# Side-chain changes in a minibinder against a Streptomyces WXG100 protein

The starting design is a 77-residue minibinder that lays two helices along its largely helical target, a Streptomyces protein of the WXG100 family associated with type VII secretion.

Target sequence: MSWSDFKVALGQLQAAVGSVNGEAGNIAGSMSSISGEFAKIGSAWQSPASMTLQEVQEWFARSSSDLHALLEDVGRRLQVAYDNYHQVETTNTGNLT

Starting binder sequence: MSEEEKELLRRLREAREKAVKDPISTIENGLAEGDDPDDILEKAKKVMKEQMKEIKGIARELLEVVIKRIEELEEEQ

The predicted pose of the binder on its target:
């Protein structure tokens, strides 16, 4: 890998970390909003369907947690890769002077 | 970020936005048709499960693409 290719890859890793972490936050916010909307619907309905709604809410909480953990794993892998490449860049830049 | 990663993030955002709208639309349409609330909730549950499966599938594709790109970068050193 050339020096210029290496520096491009480092910049792309840094940008990817930001993008993935931002989307993980957006998903967490959207999942919280969906939970809130279903709670409002459940409160407005005086219905024997309350057990079905409770099952949906519990399943959704677990599924949302799994999704968030998956995106956190992506972000963590990107961050580790960036940190490793950044440390190599720092060492090699010092050697060039 | 690779073009493939950018496209997967775009798809993920689009799927998330639908996952907010579609279950609520399912409930609203069922009420407009005069359907039984239990049937409406079962239909909404099915929609939510299908959408969560899609979102998780996209997120898994993103994880695989990211792992592969990192491995390729490490092999080029």
């Amino acid at each position: 890998m050339s020096w210029s290719d290496f520096k491009v890859a480092l910049g792309q890793l840094q940008a990817a970390v930001g993008s993935v972490n931002g989307e993980a936050g957006n998903i967490a916010g959207s999942m919280s909003s969906i939970s809130g909307e279903f709670a409002k619907i459940g409160s407005a309905w005086q219905s024997p369907a309350s057990m079905t709604l409770q099952e949906v809410q519990e399943w959704f909480a677990r599924s949302s947690s799994d999704l968030h953990a998956l995106l956190e794993d992506v972000g963590r892998r990107l961050q580790v890769a960036y940190d490793n490449y950044h440390q190599v860049e720092t060492t090699n830049t010092g050697n060039l002077t | 970020m690779s073009e493939e990663e950018k496209e997967l993030l775009r798809r993920l955002r689009e799927a998330r936005e639908k996952a907010v709208k579609d279950p609520i639309s399912t409930i609203e349409n069922g009420l407009a048709e005069g359907d039984d609330p239990d049937d409406i909730l079962e239909k909404a549950k099915k929609v939510m499960k299908e959408q969560m499966k899609e979102i998780k599938g996209i997120a898994r594709e993103l994880l695989e693409v990211v792992i592969k790109r990192i491995e390729e970068l490490e092999e080029e050193q």

The binder's first helix runs from target Glu23 to Trp45, with salt bridges from binder Arg13 and Arg16 to that glutamate. Its second helix follows a mostly nonpolar strip through target Phe38, Trp59, Leu67 and Val74 to Tyr85. All structures and binding outcomes here are computed, with no experimental measurement behind them. Each design alters the binder and is compared with the baseline, the best design up to that point.

## 1. D38E+E74D

The binder is modified through D38E+E74D, and its predicted affinity rises. Binder Asp38 rests against target Ala49, whereas the longer glutamate hydrogen-bonds to target Thr52. Binder Asp74 keeps the backbone hydrogen bond to target Tyr85 and adds another. Either new bond could explain the gain, and both changes enter the baseline.

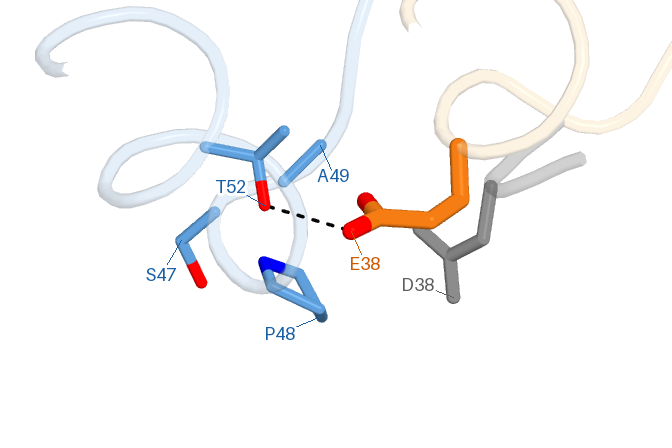
D38E is shown near target Ala49 and Thr52, with the old side chain gray, the new one orange and target residues blue. Only one of the repeated predictions is pictured each time, with dashes for its possible hydrogen bonds; a bond that most other predictions lack is treated as absent in the text.

## 2. I24V+L31F

For I24V+L31F, the prediction is sharply reduced binding. In the baseline's first helix, Ile24 lies against target Glu37 and Leu31 against target Trp45. The variant has no reliable placement on the target, so the loss cannot be traced to the smaller valine or the bulkier phenylalanine. The baseline stands.

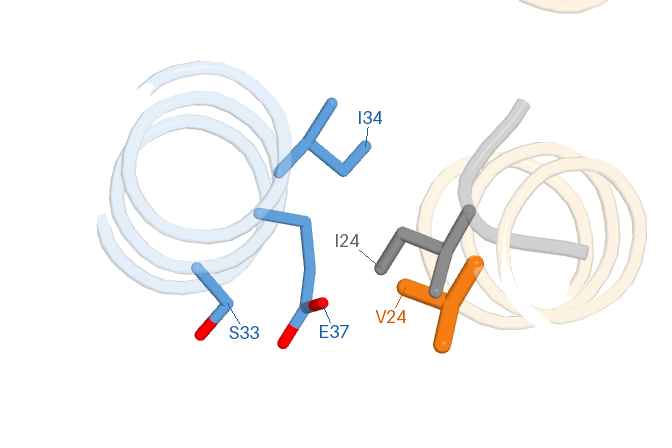
I24V is shown with target Ser33, Ile34 and Glu37.

## 3. L12Y+A19S

According to the model, L12Y+A19S probably lowers affinity greatly. Binder Tyr12 keeps leucine's contacts with target Glu23 and Leu71 and reaches Leu67, while position 19 still only grazes target Ile34. Binder Arg16, however, loses packing against target Ile27 and Ser30. The large ring may shift the first helix, although serine could also contribute. Neither change is kept.

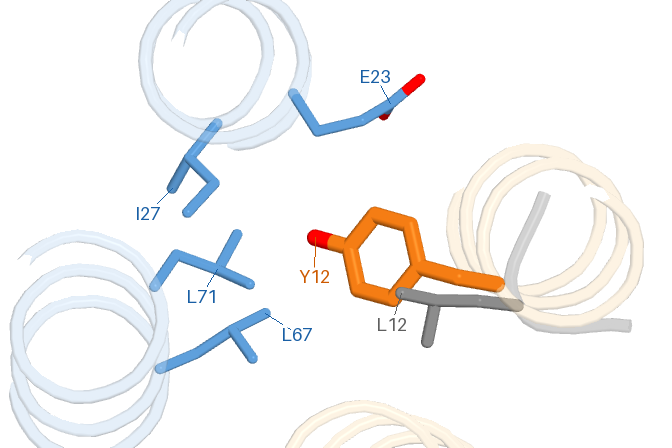
L12Y is shown with target Glu23, Ile27, Leu67 and Leu71.

## 4. R16K+E38M+R60L

The computed effect of R16K+E38M+R60L on binding is strongly negative. In the baseline, Arg16 bonds to target Glu23 and Ser30, Glu38 bonds to target Thr52, and Arg60 touches target Leu70. Lysine retains charge and methionine removes a polar end, but the model cannot settle on a complex, leaving the cause unresolved. All three are discarded.

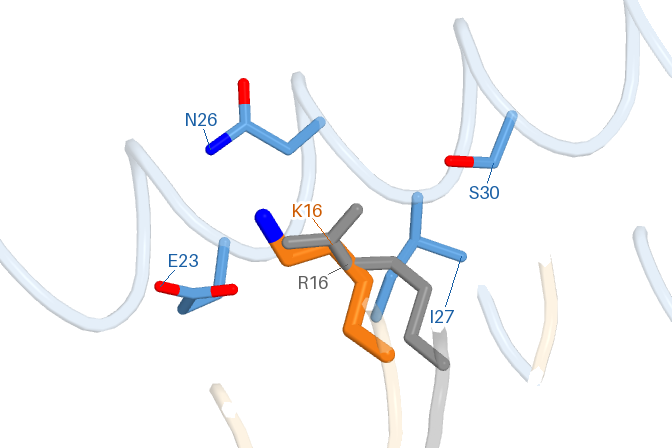
R16K is shown with target Glu23, Asn26, Ile27 and Ser30.

## 5. K56F

K56F yields a much worse predicted binder. Lys56, in the binder's second helix, hydrogen-bonds to target Ser63 and forms a salt bridge with Asp66. Phenylalanine lies against target Asp66, Leu67 and Leu70 but can make neither polar interaction. In this baseline the added packing apparently fails to compensate, and lysine stays.

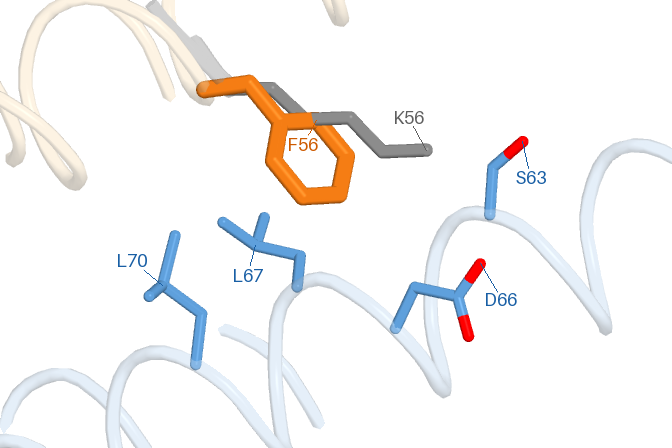
K56F is shown with target Ser63, Asp66, Leu67 and Leu70.

## 6. R16Q+V66L

With R16Q+V66L, modelled affinity falls steeply. Glutamine cannot reproduce binder Arg16's salt bridge to target Glu23, and leucine adds bulk where binder Val66 meets target Val74 and Leu78. No dependable structure emerges to show whether either matters, and the baseline is retained.

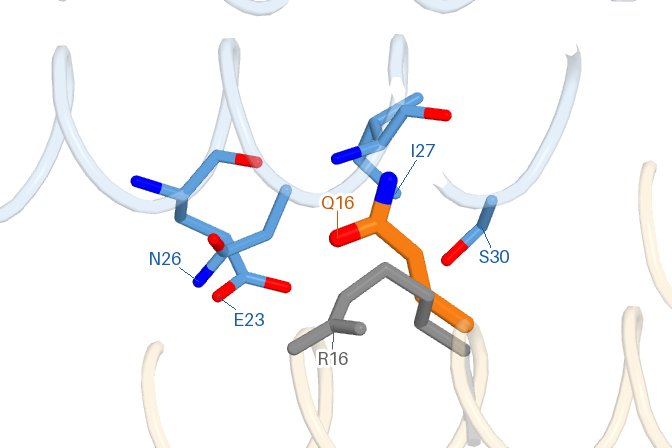
R16Q, laid onto the earlier design's pose, is shown with target Glu23, Asn26, Ile27 and Ser30.

## 7. R13E+D74F

The prediction for R13E+D74F is far weaker binding. Binder Glu13 puts a negative charge beside target Glu23. Binder Phe74 trades the hydrogen bonds to target Tyr85 for packing on Ala81 and Tyr85, and binder Arg16 loses its bond to target Ser30. Repulsion and lost hydrogen bonds are both plausible causes. The pair is dropped.

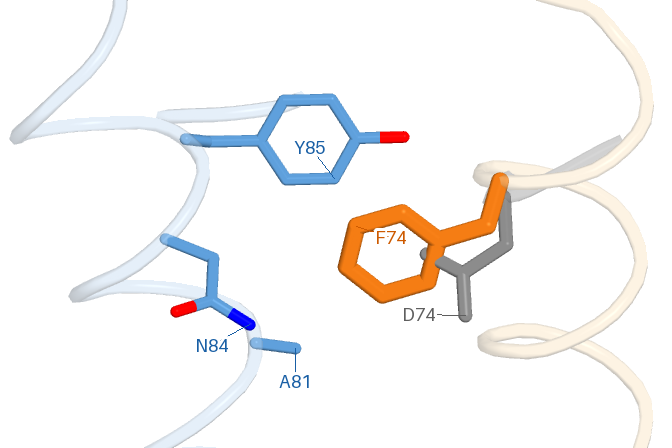
D74F is shown with target Ala81, Asn84 and Tyr85.

## 8. K49I

By the model's estimate, K49I lowers affinity substantially. Binder Lys49 lies against target Trp59, and the isoleucine variant cannot be placed with confidence. A long, flexible side chain may suit the indole ring better than a short, branched one, though this remains an inference. Lysine is kept.

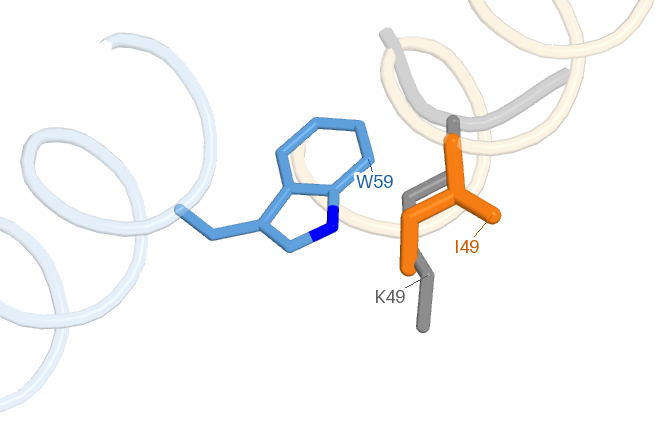
K49I is shown with target Trp59.

## 9. L63R

The predicted effect of L63R is positive. Binder Arg63 preserves leucine's packing on target Leu70 and Val74 and adds a salt bridge to Asp73. Arginine probably suits this site because its hydrocarbon stem covers the nonpolar strip while its charged tip reaches the neighboring acid. The change joins the baseline.

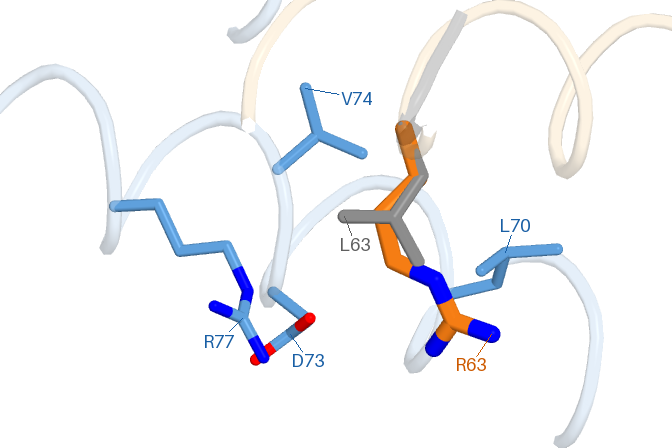
L63R is shown with target Leu70, Asp73, Val74 and Arg77.

## 10. E38H+A44V+E76S

E38H+A44V+E76S brings essentially no change in predicted binding. Binder His38 hydrogen-bonds to target Thr52, which Glu38 now only brushes, and binder Val44 sits closer against target Phe38. Binder Ser76 loses most of glutamate's contact with target Met1. These shifts may cancel or may each be minor, and none is adopted.

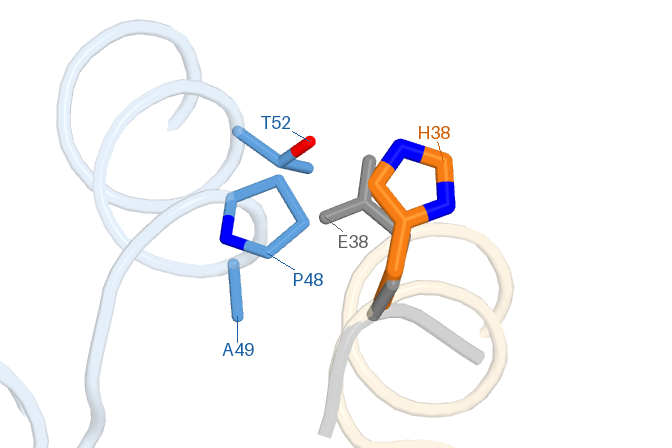
E38H is shown with target Pro48, Ala49 and Thr52.

## 11. R16N+R69W

Through R16N+R69W, the binder's predicted affinity rises. Binder Arg69 scarcely reaches the target, whereas tryptophan covers target Gln12, Leu13, Ala16 and Leu78. Binder Asn16 keeps the hydrogen bond to target Ser30, and binder Arg13 takes over the salt bridge to Glu23, although binder Asp74 loses its bonds to Tyr85. Covering the nonpolar patch is an attractive explanation, but the two changes are not separated. Both are carried forward.

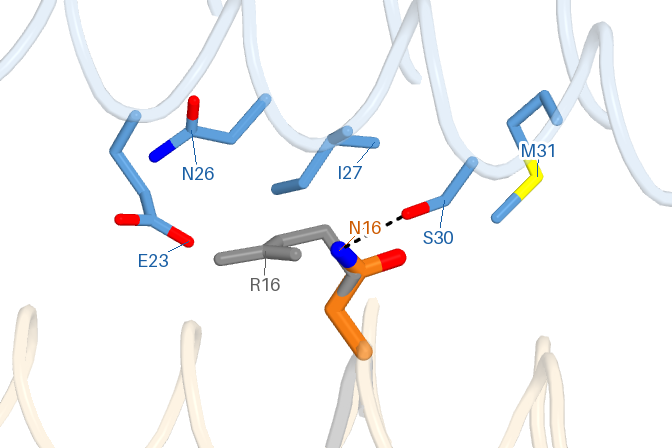
R16N is shown with target Glu23, Asn26, Ile27, Ser30 and Met31.

## 12. I55L+Q77N

For I55L+Q77N, the model predicts about the same binding. Binder Leu55 meets target Leu67 as isoleucine does, while the shorter terminal Asn77 loses steady contact with target Tyr85. The first site seems to accept either isomer, and the terminal contact appears dispensable. The baseline remains.

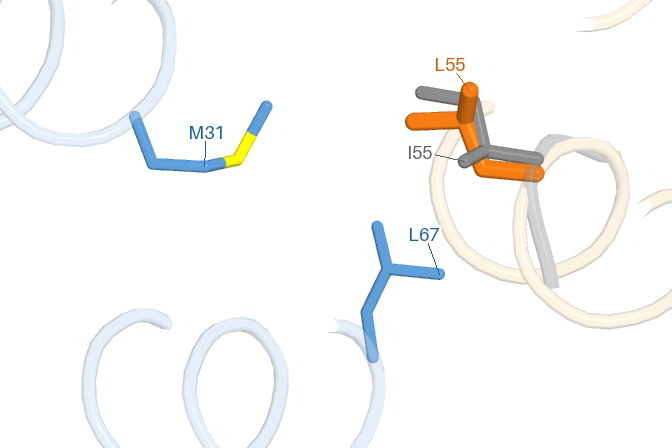
I55L is shown with target Met31 and Leu67.

## 13. K56E+W69M

The model suggests that K56E+W69M lowers affinity. Binder Glu56 gives up lysine's bonds to target Ser63 and Asp66, and binder Met69 only skims target Leu13 and Leu78. Binder Asp74 regains its bonds to target Tyr85, apparently without making up the difference. Either weakened site could be responsible, and neither change is retained.

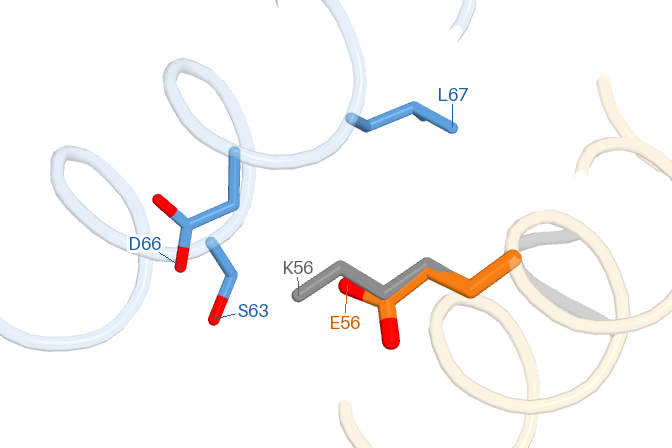
K56E is shown with target Ser63, Asp66 and Leu67.

## 14. R13K+I24V

The computed effect of R13K+I24V is roughly neutral. Binder Lys13 touches target Glu23 without the salt bridge, and binder Val24 still touches target Glu37. That bridge therefore seems inessential, and I24V is tolerated here despite the result of design 2. The baseline is unchanged.

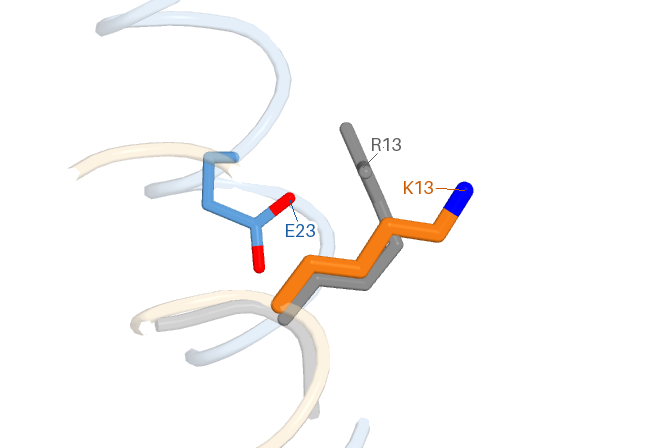
R13K is shown with target Glu23.

## 15. R13K+V20K+K56F

R13K+V20K+K56F leaves predicted binding about level. Binder Lys13 again lacks the bridge to target Glu23, and binder Lys20 keeps contact with target Ser30 but leaves Ile34. Binder Phe56 exchanges polar bonds for packing along target Ser63, Asp66, Leu67 and Leu70. The large penalty of design 5 does not recur, so it presumably depends on the rest of the sequence. These changes are set aside.

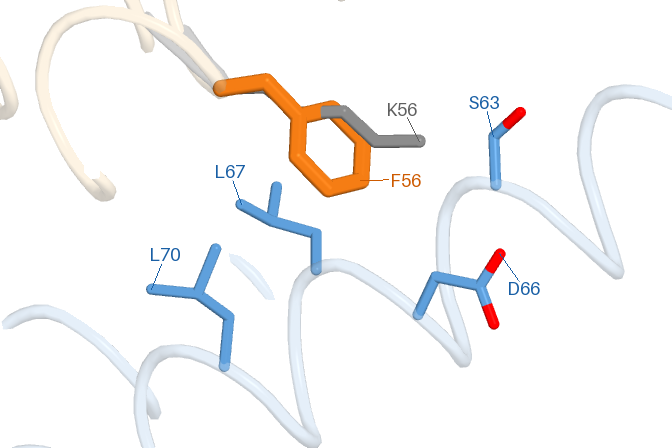
K56F is shown with target Ser63, Asp66, Leu67 and Leu70.

## 16. V20K+P23G+L31F

When the binder carries V20K+P23G+L31F, its modelled affinity rises. Binder Phe31 meets target Lys40, Ile41 and Ala44 in place of leucine's contact with Trp45, and binder Ile27 and Glu28 gain packing on target Glu37. Binder Lys20 touches only target Ser30, and position 23 has no steady contact before or after. Replacing proline with glycine might let the first helix settle and accommodate the ring, unlike in design 2, but no change is isolated. All three enter the baseline.

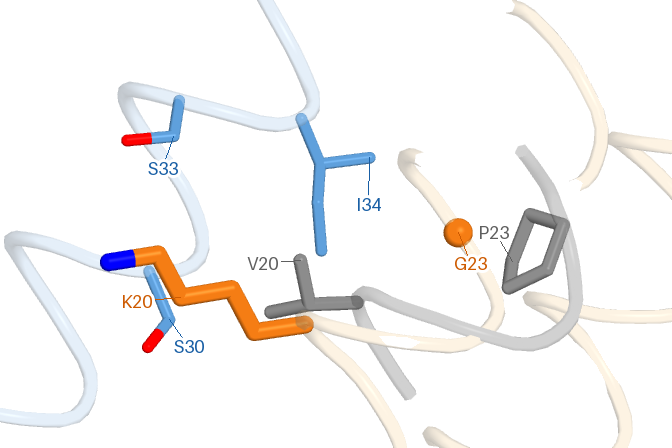
V20K and P23G are shown with target Ser30, Ser33 and Ile34.

## 17. M1N+N16L

The prediction for M1N+N16L is little or no difference in binding. Binder Asn1 loses methionine's contact with target Ala16, though binder Glu5 now touches it. Binder Leu16 replaces the hydrogen bond to target Ser30 with packing on Asn26, Ile27 and Ser30, suggesting that nonpolar contact can substitute here. The baseline holds.

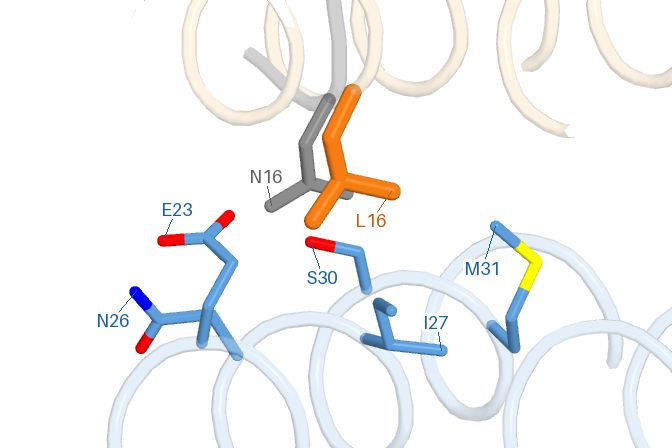
N16L is shown with target Glu23, Asn26, Ile27, Ser30 and Met31.

## 18. E76D

According to the model, E76D probably does not alter affinity appreciably. The shorter binder Asp76 retains only a glancing contact with target Met1. As with serine in design 10, loosening this peripheral contact seems to cost little. Glutamate stays.

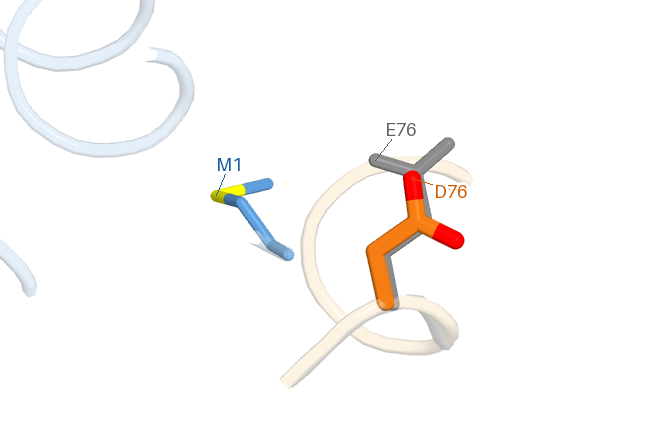
E76D is shown with target Met1.

## 19. E38D+M48V

The predicted effect of E38D+M48V is close to neutral. Binder Asp38 largely withdraws from target Trp45, while binder Val48 keeps methionine's contacts with target Ile34, Phe38, Trp59 and Phe60. This aromatic cluster appears to accept a smaller nonpolar partner. Neither change is adopted.

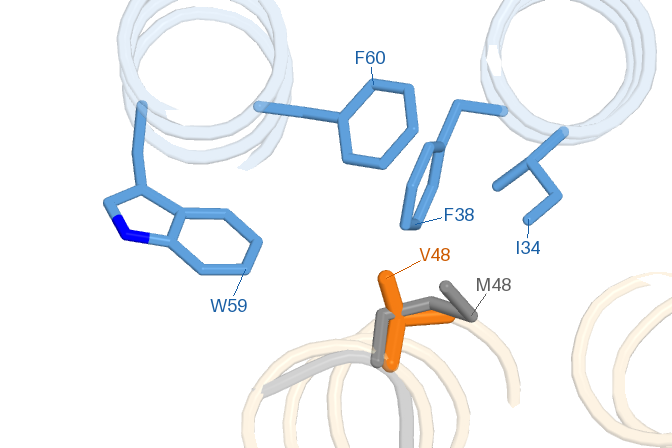
M48V is shown with target Ile34, Phe38, Trp59 and Phe60.

## The best design and what the target favors

Design 16 is the best overall, carrying R16N+V20K+P23G+L31F+D38E+L63R+R69W+E74D. It has a confidently modelled interface and is predicted to bind far better than the starting design.

Final binder sequence: MSEEEKELLRRLREANEKAKKDGISTIENGFAEGDDPEDILEKAKKVMKEQMKEIKGIARELREVVIKWIEELDEEQ

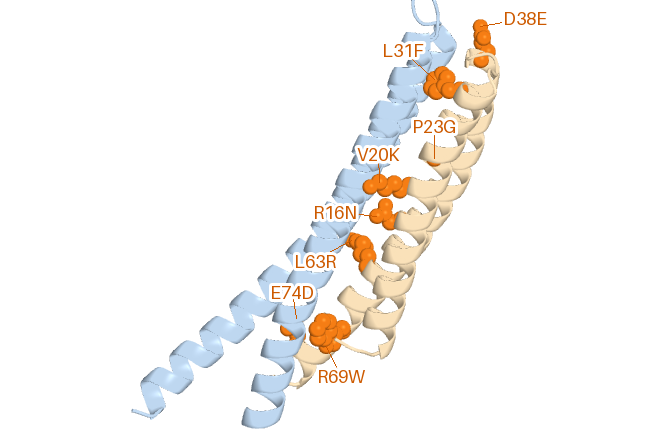
The whole final complex is shown with the target pale blue, the binder pale orange and side chains that differ from the start as orange spheres.

The predictions favor a long nonpolar face on the second helix. Binder Leu41, Met48 and Met52 cover the region around target Phe38, Trp59 and Phe60, while binder Ile55, Val66, Ile70 and Leu73 continue from target Leu67 to Tyr85. Modest aliphatic swaps are tolerated at binder positions 48 and 55. Aromatic residues at binder positions 69 and 31, facing target Leu13 and Ile41 respectively, accompany predicted gains, although only alongside other changes.

Along the edges, the predictions favor long, basic side chains. Binder Arg63, reaching target Asp73, is the best-isolated improvement. Binder Lys49 against target Trp59 is worth preserving, and Lys56 is the safer choice near target Ser63 and Asp66. Binder position 16 accepts asparagine or leucine, and the terminal contacts appear forgiving.

The predictions argue against isoleucine at binder position 49 and, less directly, against tyrosine at position 12 or acidic side chains at positions 13 and 56, near the target's own acids. Because K56F and L31F each fare differently in different sequences, a change is best judged in the binder that will carry it.